# Substitutions in a minibinder against acetolactate synthase

The target was acetolactate synthase from Rhodobacterales.

Target sequence: MTIRLSALALLLPGLGVSASAGLSPALAEDLAVPSGQPVRFLERLTDRPATGPTARFRFVAPDLAAMLDRLGYAQVEADLSYLCESYALPRLGEPRPSLVVISLSAEPTEFADPAPEVAQVFEAYRPVETGCEWEAF

Starting binder sequence: MRKVEVELDEELIEKMRELARRAEARGLGSAEVFYVLEEEPGTEIYLVVQYQRQGDKARFKAIILTKEVDEDGEEEYYSRLAARVENIQ

Structure prediction before any mutation:
Amino acid sequence: MTIRLSALALLLPGLGVSASAGLSPALAEDLAVPSGQPVRFLERLTDRPATGPTARFRFVAPDLAAMLDRLGYAQVEADLSYLCESYALPRLGEPRPSLVVISLSAEPTEFADPAPEVAQVFEAYRPVETGCEWEAF
Amino acid sequence: MRKVEVELDEELIEKMRELARRAEARGLGSAEVFYVLEEEPGTEIYLVVQYQRQGDKARFKAIILTKEVDEDGEEEYYSRLAARVENIQ
Repeated sequence: MTIRLSALALLLPGLGVSASAGLSPALAEDLAVPSGQPVRFLERLTDRPATGPTARFRFVAPDLAAMLDRLGYAQVEADLSYLCESYALPRLGEPRPSLVVISLSAEPTEFADPAPEVAQVFEAYRPVETGCEWEAF
Repeated sequence: MRKVEVELDEELIEKMRELARRAEARGLGSAEVFYVLEEEPGTEIYLVVQYQRQGDKARFKAIILTKEVDEDGEEEYYSRLAARVENIQ
């Protein structure tokens, strides 16, 4: 009874252990964005500037460089805005943060990495009742 | 207590210019880069240089970002604006 993670107990013995290796890494499935590029959630952070809390949602987009080259920044920015509205907004608690930052990186990186050679983009949005309004820096 | 201060000097402006050149070469509307200012057990302080293009304007921020790791291993971030600049020549 100890082996409950053993919902796998359904599989017949003769398989050895490899029959249950279907689990993906802990990362989420691809998220749908307007450009069609694959995007996966990486992590959420809260930063507390004097102006109020900022929620940072970081995503991995392996095709980011190709998307920038082929579609241009405006299309990639549309993906960021979409992620703010479709992913971040429903996950904001009360009180809402003053700002939401959405970022994409071509590879998983540590936040605040001093010198990443990885393609990255980000934009900030002010969460409003019905959406995300782009915020100039 | 020591406040980390960053001056808007020639070195910072060159960091901003370099970031803008890199961002523009890649067709980016915004970019940022992190520099380590202080590193002690449980506390790291970074200078964050940010670039954003809005139409014809190039805007820059320099931000002091502090990362603290508490006794439970949880990371917390605090930041403050140190400088804001437009249209560096």

All structures and binding outcomes here were computed predictions, with no experimental measurement behind them.

## Trial 1: L65R

L65R replaced Leu65, in the binder's third strand, which rested against target Phe111. After this substitution, the binder showed a large loss in predicted affinity relative to the starting design, which remained the incumbent, or best design so far.

Arg65 still touched Phe111 and formed a salt bridge with target Asp47, but it lay close to target Arg56. Repulsion between the arginines, or the cost of putting charge beside an aromatic ring, may have outweighed the salt bridge. Contacts also shifted elsewhere.

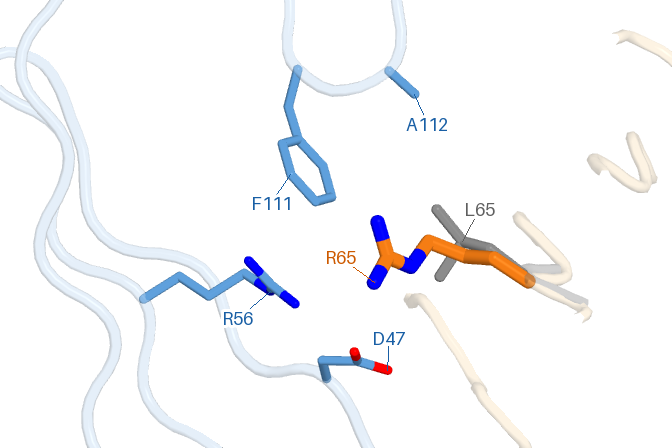
L65R beside target Asp47, Arg56 and Phe111, with the old side chain in gray, the new one in orange and target residues in blue. In every panel, a dashed line is a polar contact in that particular model; a bond that most other predictions lack is treated as absent in the text.

## Trial 2: S30T

S30T altered Ser30 in the binder's first strand, which lay against target Phe122 and hydrogen-bonded to its backbone and to target Tyr73. For this variant, predicted affinity rose, and it became the incumbent.

Thr30 made the same contacts, so no new partner explained the gain. Threonine retains the hydroxyl and adds a methyl branch that favors strand geometry, which may have steadied the existing hydrogen bonds.

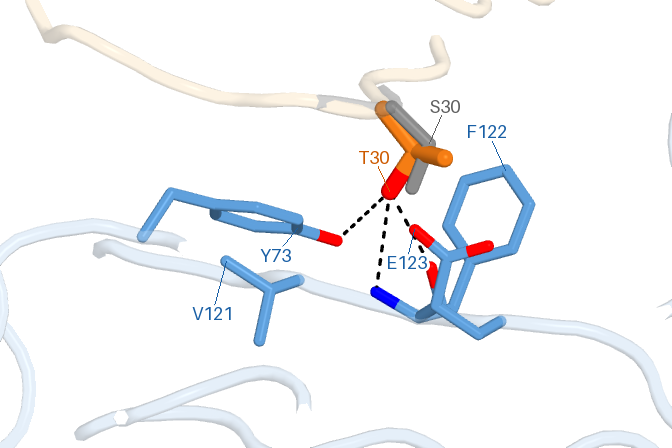
S30T with target Tyr73, Val121, Phe122 and Glu123.

## Trial 3: Q52K and S79N

Q52K replaced Gln52 in the binder's second strand, which touched target Trp134, Ala136 and Phe137 and hydrogen-bonded to the Phe137 backbone. S79N replaced Ser79 in the fourth strand, which hydrogen-bonded to target Asp47 through both side chain and backbone. The computed change in binding was a large decrease, and the pair was discarded.

Lys52 formed a salt bridge with target Glu123 and kept its aromatic neighbors, but lost Ala136 and the bond to Phe137. Asn79 reached target Pro49 and held Asp47 through its side chain alone. The lost backbone bonds may have mattered, although neither substitution was tested separately.

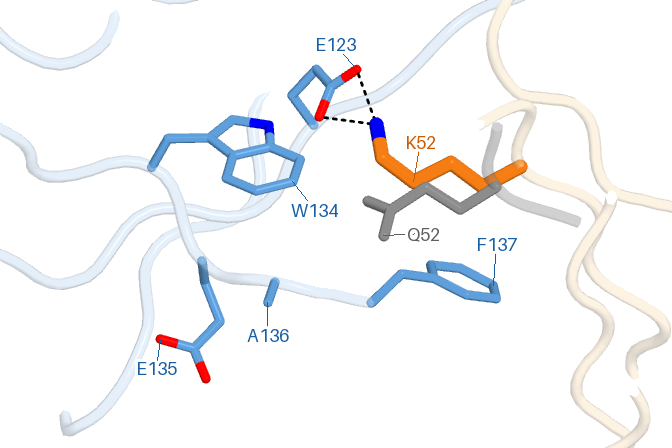
Q52K with target Glu123, Trp134, Ala136 and Phe137.

## Trial 4: G27Y

G27Y changed Gly27, a binder loop residue that only grazed target Tyr73. The variant was predicted to bind much less tightly than the incumbent and was dropped.

No reliable bound arrangement emerged, so Tyr27 could not be assigned contacts. Glycine permits backbone angles that other residues resist, and the loop may have needed that freedom or lacked room for a ring.

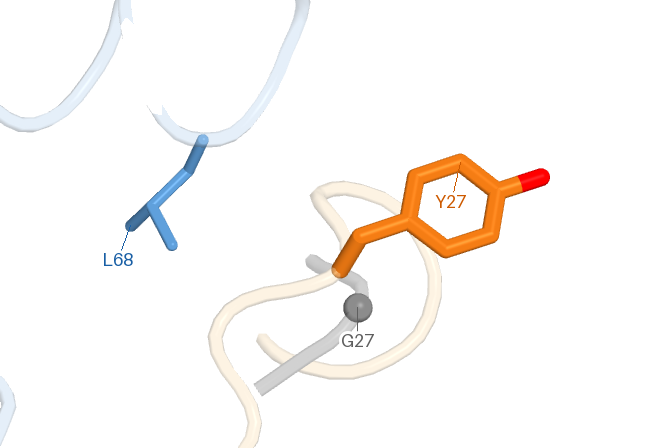
G27Y with target Leu68.

## Trial 5: Y77K

Y77K replaced Tyr77 in the binder's fourth strand, which lay against target Leu45, Asp47 and Phe111 and shared a backbone-to-backbone hydrogen bond with target Arg48. After the substitution, the binder showed a large loss in modelled affinity, and the incumbent stood.

The variant could not be placed on the target with confidence. A flexible, charged lysine was probably a poor replacement for a broad ring over this partly hydrophobic patch.

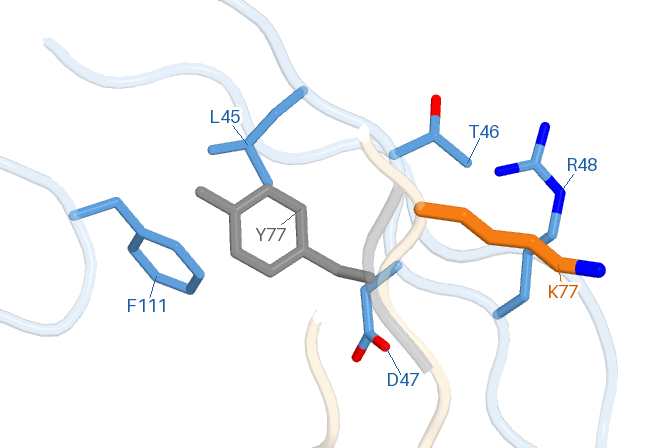
Y77K, with the variant laid onto the earlier design's pose, beside target Leu45, Asp47, Arg48 and Phe111.

## Trial 6: R59V

R59V changed Arg59 in the binder's third strand, which contacted Phe137, the last residue of the target chain. Predicted affinity rose, and the variant became the incumbent, carrying both S30T and R59V.

Val59 still touched Phe137, and binder Arg84 now settled against that residue too. A compact, nonpolar side chain suits both a strand and an aromatic neighbor, and it may also have left Arg84 more room to approach.

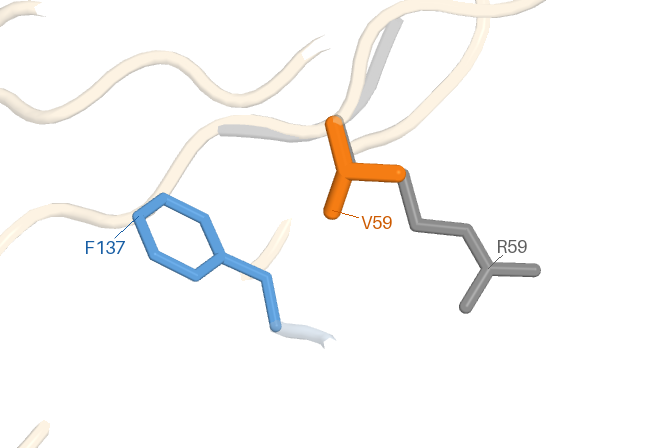
R59V with target Phe137.

## Trial 7: L28A and K61R

L28A replaced binder loop residue Leu28, which leaned on target Leu68, while K61R replaced Lys61 in the third strand, which touched target Phe137. The predicted change in binding was an increase, and both substitutions joined the incumbent.

Ala28 only brushed target Leu68, Tyr73 and Val121, Arg61 stayed against Phe137, and binder Phe34 lost contact with target Pro114. These contacts did not explain the gain, and neither substitution could be credited alone.

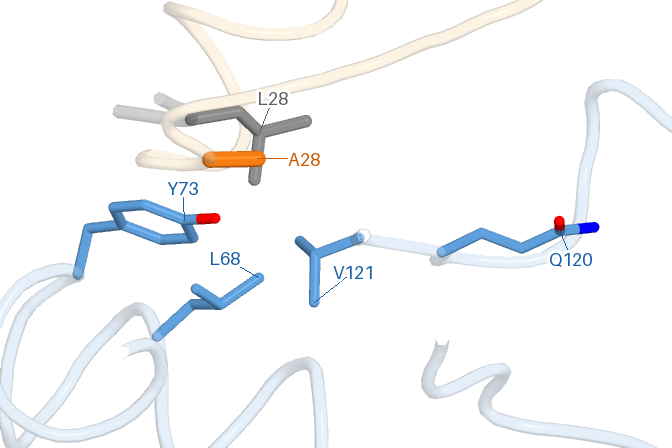
L28A with target Leu68, Tyr73 and Val121.

## Trial 8: Y51I

Y51I altered Tyr51 in the binder's second strand, which had only glancing contact with target Phe137. The variant was expected to bind about as tightly as the incumbent and was not kept.

Ile51 was just as peripheral, which probably explained the tolerance. Elsewhere, binder Val36 and Gln52 gained contact with target Pro114 and Ala136, respectively, while binder Thr30 lost its hydrogen bond to target Tyr73.

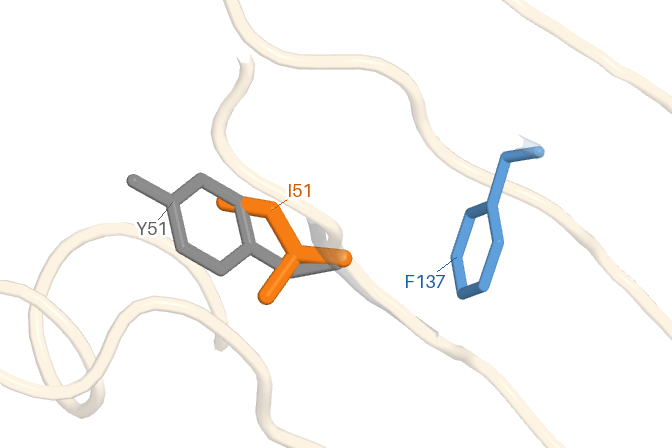
Y51I with target Phe137.

## Trial 9: S79V

S79V replaced binder Ser79, whose hydroxyl hydrogen-bonded to target Asp47. After the substitution, the binder showed roughly the same predicted affinity as the incumbent, which stayed in place.

Val79 nestled against target Asp47 and Pro49 and formed a backbone-to-backbone bond with target Arg48. Binder Arg26 also gained a hydrogen bond to the backbone of target Pro116. Either these contacts compensated for the missing hydroxyl, or its bond had contributed little.

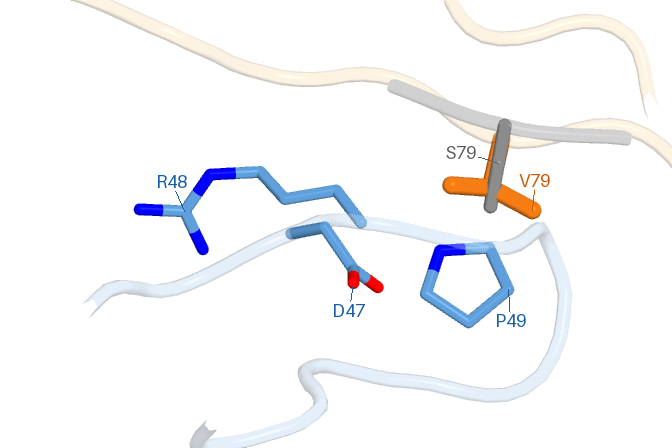
S79V with target Asp47, Arg48 and Pro49.

## Trial 10: Y78F

Y78F removed the hydroxyl from Tyr78 in the binder's fourth strand, which rested against target Arg48. Computed affinity stayed about level, and the incumbent was retained.

Phe78 kept that contact, suggesting that the ring was sufficient. As in the preceding trial, binder Arg26 bonded to the backbone of target Pro116, and the hydrogen bond from binder position 79 to target Asp47 disappeared without a net penalty.

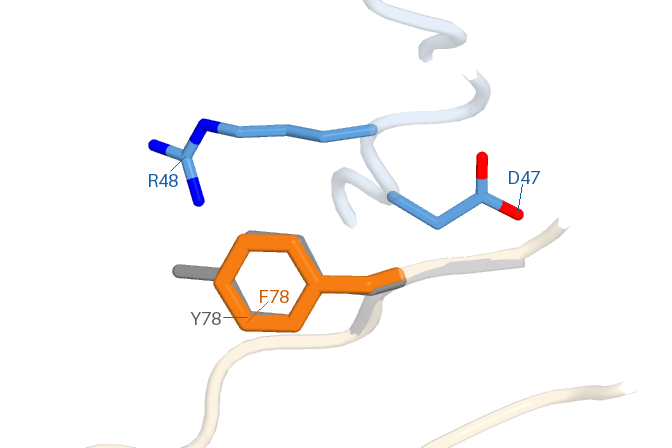
Y78F with target Asp47 and Arg48.

## Trial 11: R61Y and L65K

R61Y and L65K both lay in the binder's third strand, where Arg61 touched target Phe137 and Leu65 touched target Phe111. The modelled change in binding was a decrease, so neither was carried forward.

Both new residues kept those partners. Tyr61 added a hydrogen bond to the Phe137 backbone, and Lys65 added a salt bridge with target Asp47. Despite further gains elsewhere, binder Gln50, Gln52 and Val59 lost their packing against target Phe122, Trp134 and Phe137, respectively. New polar contacts apparently failed to repay the lost aromatic ones. The result echoed L65R, although Lys65 was not tested alone.

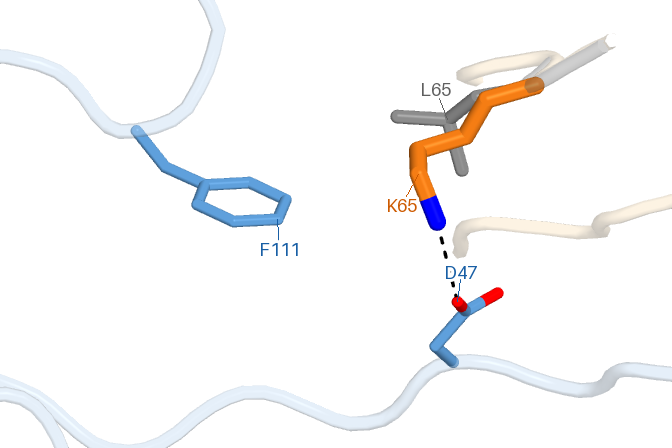
L65K, with the old binder laid onto the new pose, beside target Asp47 and Phe111.

## Trial 12: R61Q

R61Q put a neutral amide in place of binder Arg61, which lay against target Phe137. The variant was predicted to bind about as tightly as the incumbent and was not adopted.

Gln61 preserved the contact, although binder Arg84 no longer packed against Phe137. Positive charge therefore seemed unnecessary at position 61, where a side chain long enough to reach the target may have sufficed.

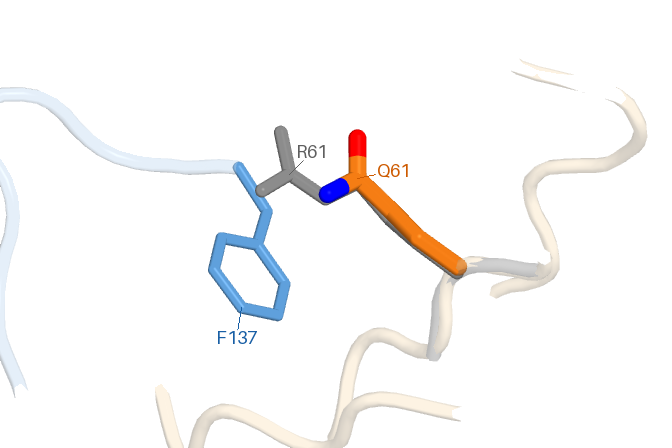
R61Q with target Phe137.

## Trial 13: R22K

R22K changed Arg22 in the binder's first helix, which skimmed target Pro116. After the substitution, the binder showed near parity in predicted affinity with the incumbent, which kept its place.

Lys22 made similarly faint contact with target Glu117. Exchanging one long, positive side chain for another at the rim probably altered little that mattered.

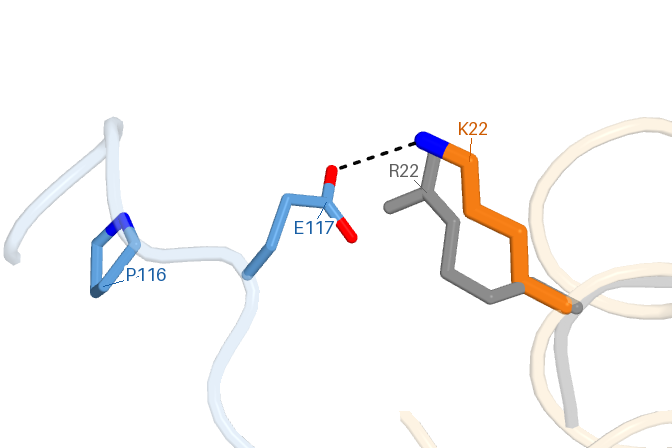
R22K with target Pro116 and Glu117.

## Trial 14: Y77R and R84P

Y77R replaced binder Tyr77, which covered target Leu45, Asp47 and Phe111. R84P replaced Arg84 in the same strand, which touched target Phe137 and hydrogen-bonded to its backbone. For this variant, predicted affinity fell, and the incumbent was unchanged.

Arg77 retained the tyrosine's partners, including the backbone bond to target Arg48, whereas Pro84 made no lasting contact. Proline cannot donate a hydrogen bond and tends to disrupt strands, while arginine may have suited the nonpolar residues less well than a ring. Either could have caused the decline.

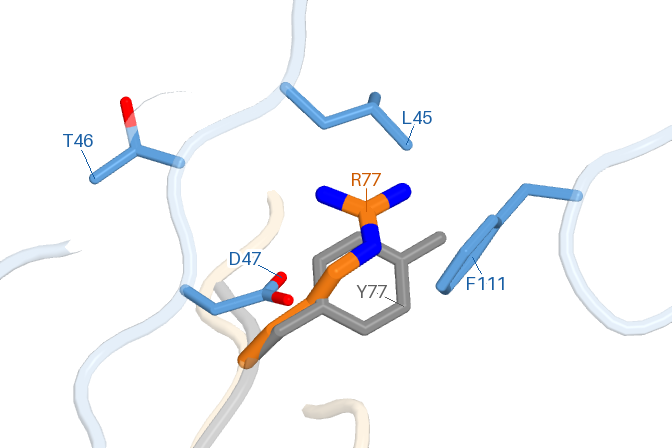
Y77R with target Leu45, Asp47 and Phe111.

## Trial 15: T30S

T30S returned binder Thr30 to serine, at the site that touched target Phe122 and hydrogen-bonded to its backbone and to target Tyr73. The computed change in binding was a decrease, so threonine stayed.

Ser30 made all the same contacts. Together with trial 2, this showed a predicted preference for threonine in two different backgrounds, plausibly because its branched side chain stiffened the strand or filled the site more snugly.

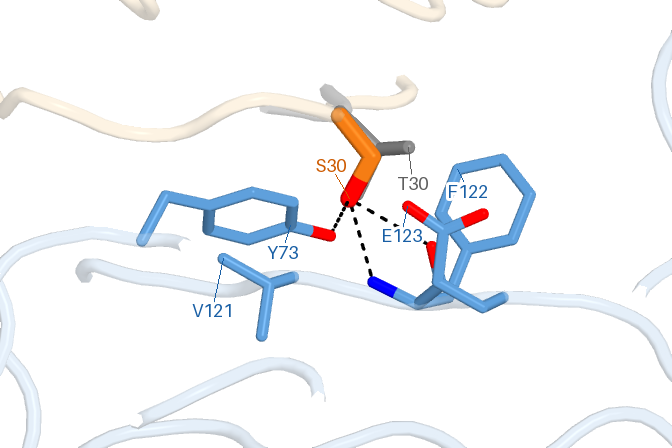
T30S with target Tyr73, Val121, Phe122 and Glu123.

## Trial 16: R22Q and Y77N

R22Q replaced binder Arg22, which lightly touched target Pro116, and Y77N replaced binder Tyr77, which lay across target Leu45, Asp47 and Phe111. The variant was predicted to bind less tightly than the incumbent and was set aside.

Gln22 had no persistent partner. Asn77 kept Asp47 and the backbone bond to target Arg48 but no longer reached Leu45 or Phe111. Lost hydrophobic packing was the likelier cause, given the other results at position 77, although a contribution from R22Q could not be excluded.

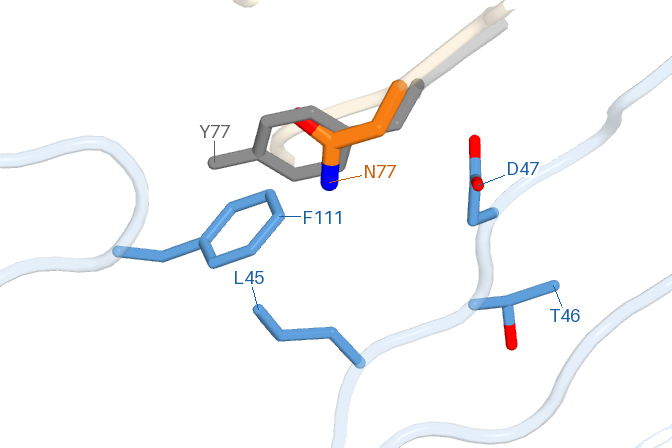
Y77N with target Leu45, Asp47 and Phe111.

## Trial 17: R26M

R26M changed Arg26 in the binder's first helix, which touched target Ala119 and hydrogen-bonded to the backbone of target Glu117. After the substitution, the binder showed about the same modelled affinity as the incumbent, which was retained.

Met26 gave up the hydrogen bond, kept Ala119 and reached target Leu68, while binder Val36 gained contact with target Pro114. The added nonpolar packing may have balanced the lost bond.

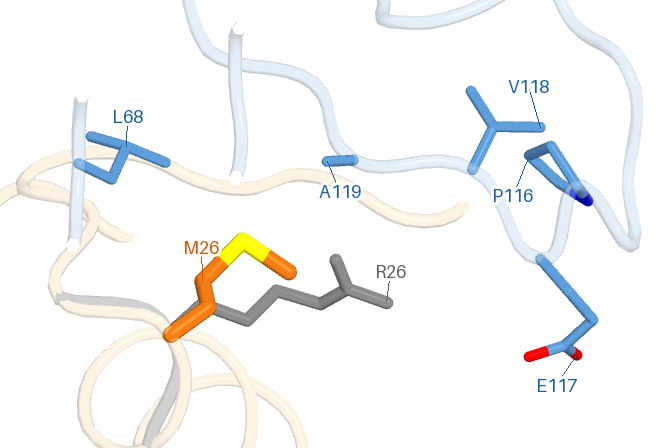
R26M with target Leu68, Glu117 and Ala119.

## The overall best design: L28A, S30T, R59V and K61R

The incumbent established in trial 7 ranked highest. Its predicted binding was far better than that of the starting design, and its interface was modelled with confidence.

Final binder sequence: MRKVEVELDEELIEKMRELARRAEARGAGTAEVFYVLEEEPGTEIYLVVQYQRQGDKAVFRAIILTKEVDEDGEEEYYSRLAARVENIQ

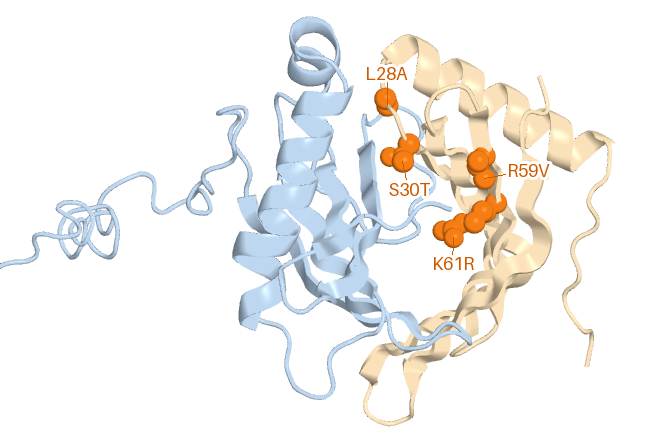
The whole final complex, with the target in pale blue, the binder in pale orange and the side chains that differ from the start as orange spheres.

## What this target wanted from a binder

The predictions favored binder strands that covered the target's aromatic residues. Around target Phe111 and Leu45, they preferred an aromatic ring at binder position 77 and a nonpolar leucine at 65, since every variant that replaced either ranked lower. At target Phe122 and Tyr73, they preferred threonine to serine at binder position 30. Around target Trp134 and Phe137, they favored a compact valine at binder position 59 and accepted arginine or glutamine at 61. Binder Gln52 and Arg84, both bonded to the Phe137 backbone, appeared worth keeping, although each was changed only as part of a pair. Binder Glu32, Phe34, Tyr46 and Gln50 also lined the interface but went untested.

Binder positions 22, 26, 51, 78 and 79 tolerated the single substitutions tried, and alanine was acceptable at 28 alongside K61R. The predictions argued against putting a bulky ring in place of binder Gly27, and against trading established packing or backbone hydrogen bonds for a salt bridge to target Asp47 or Glu123.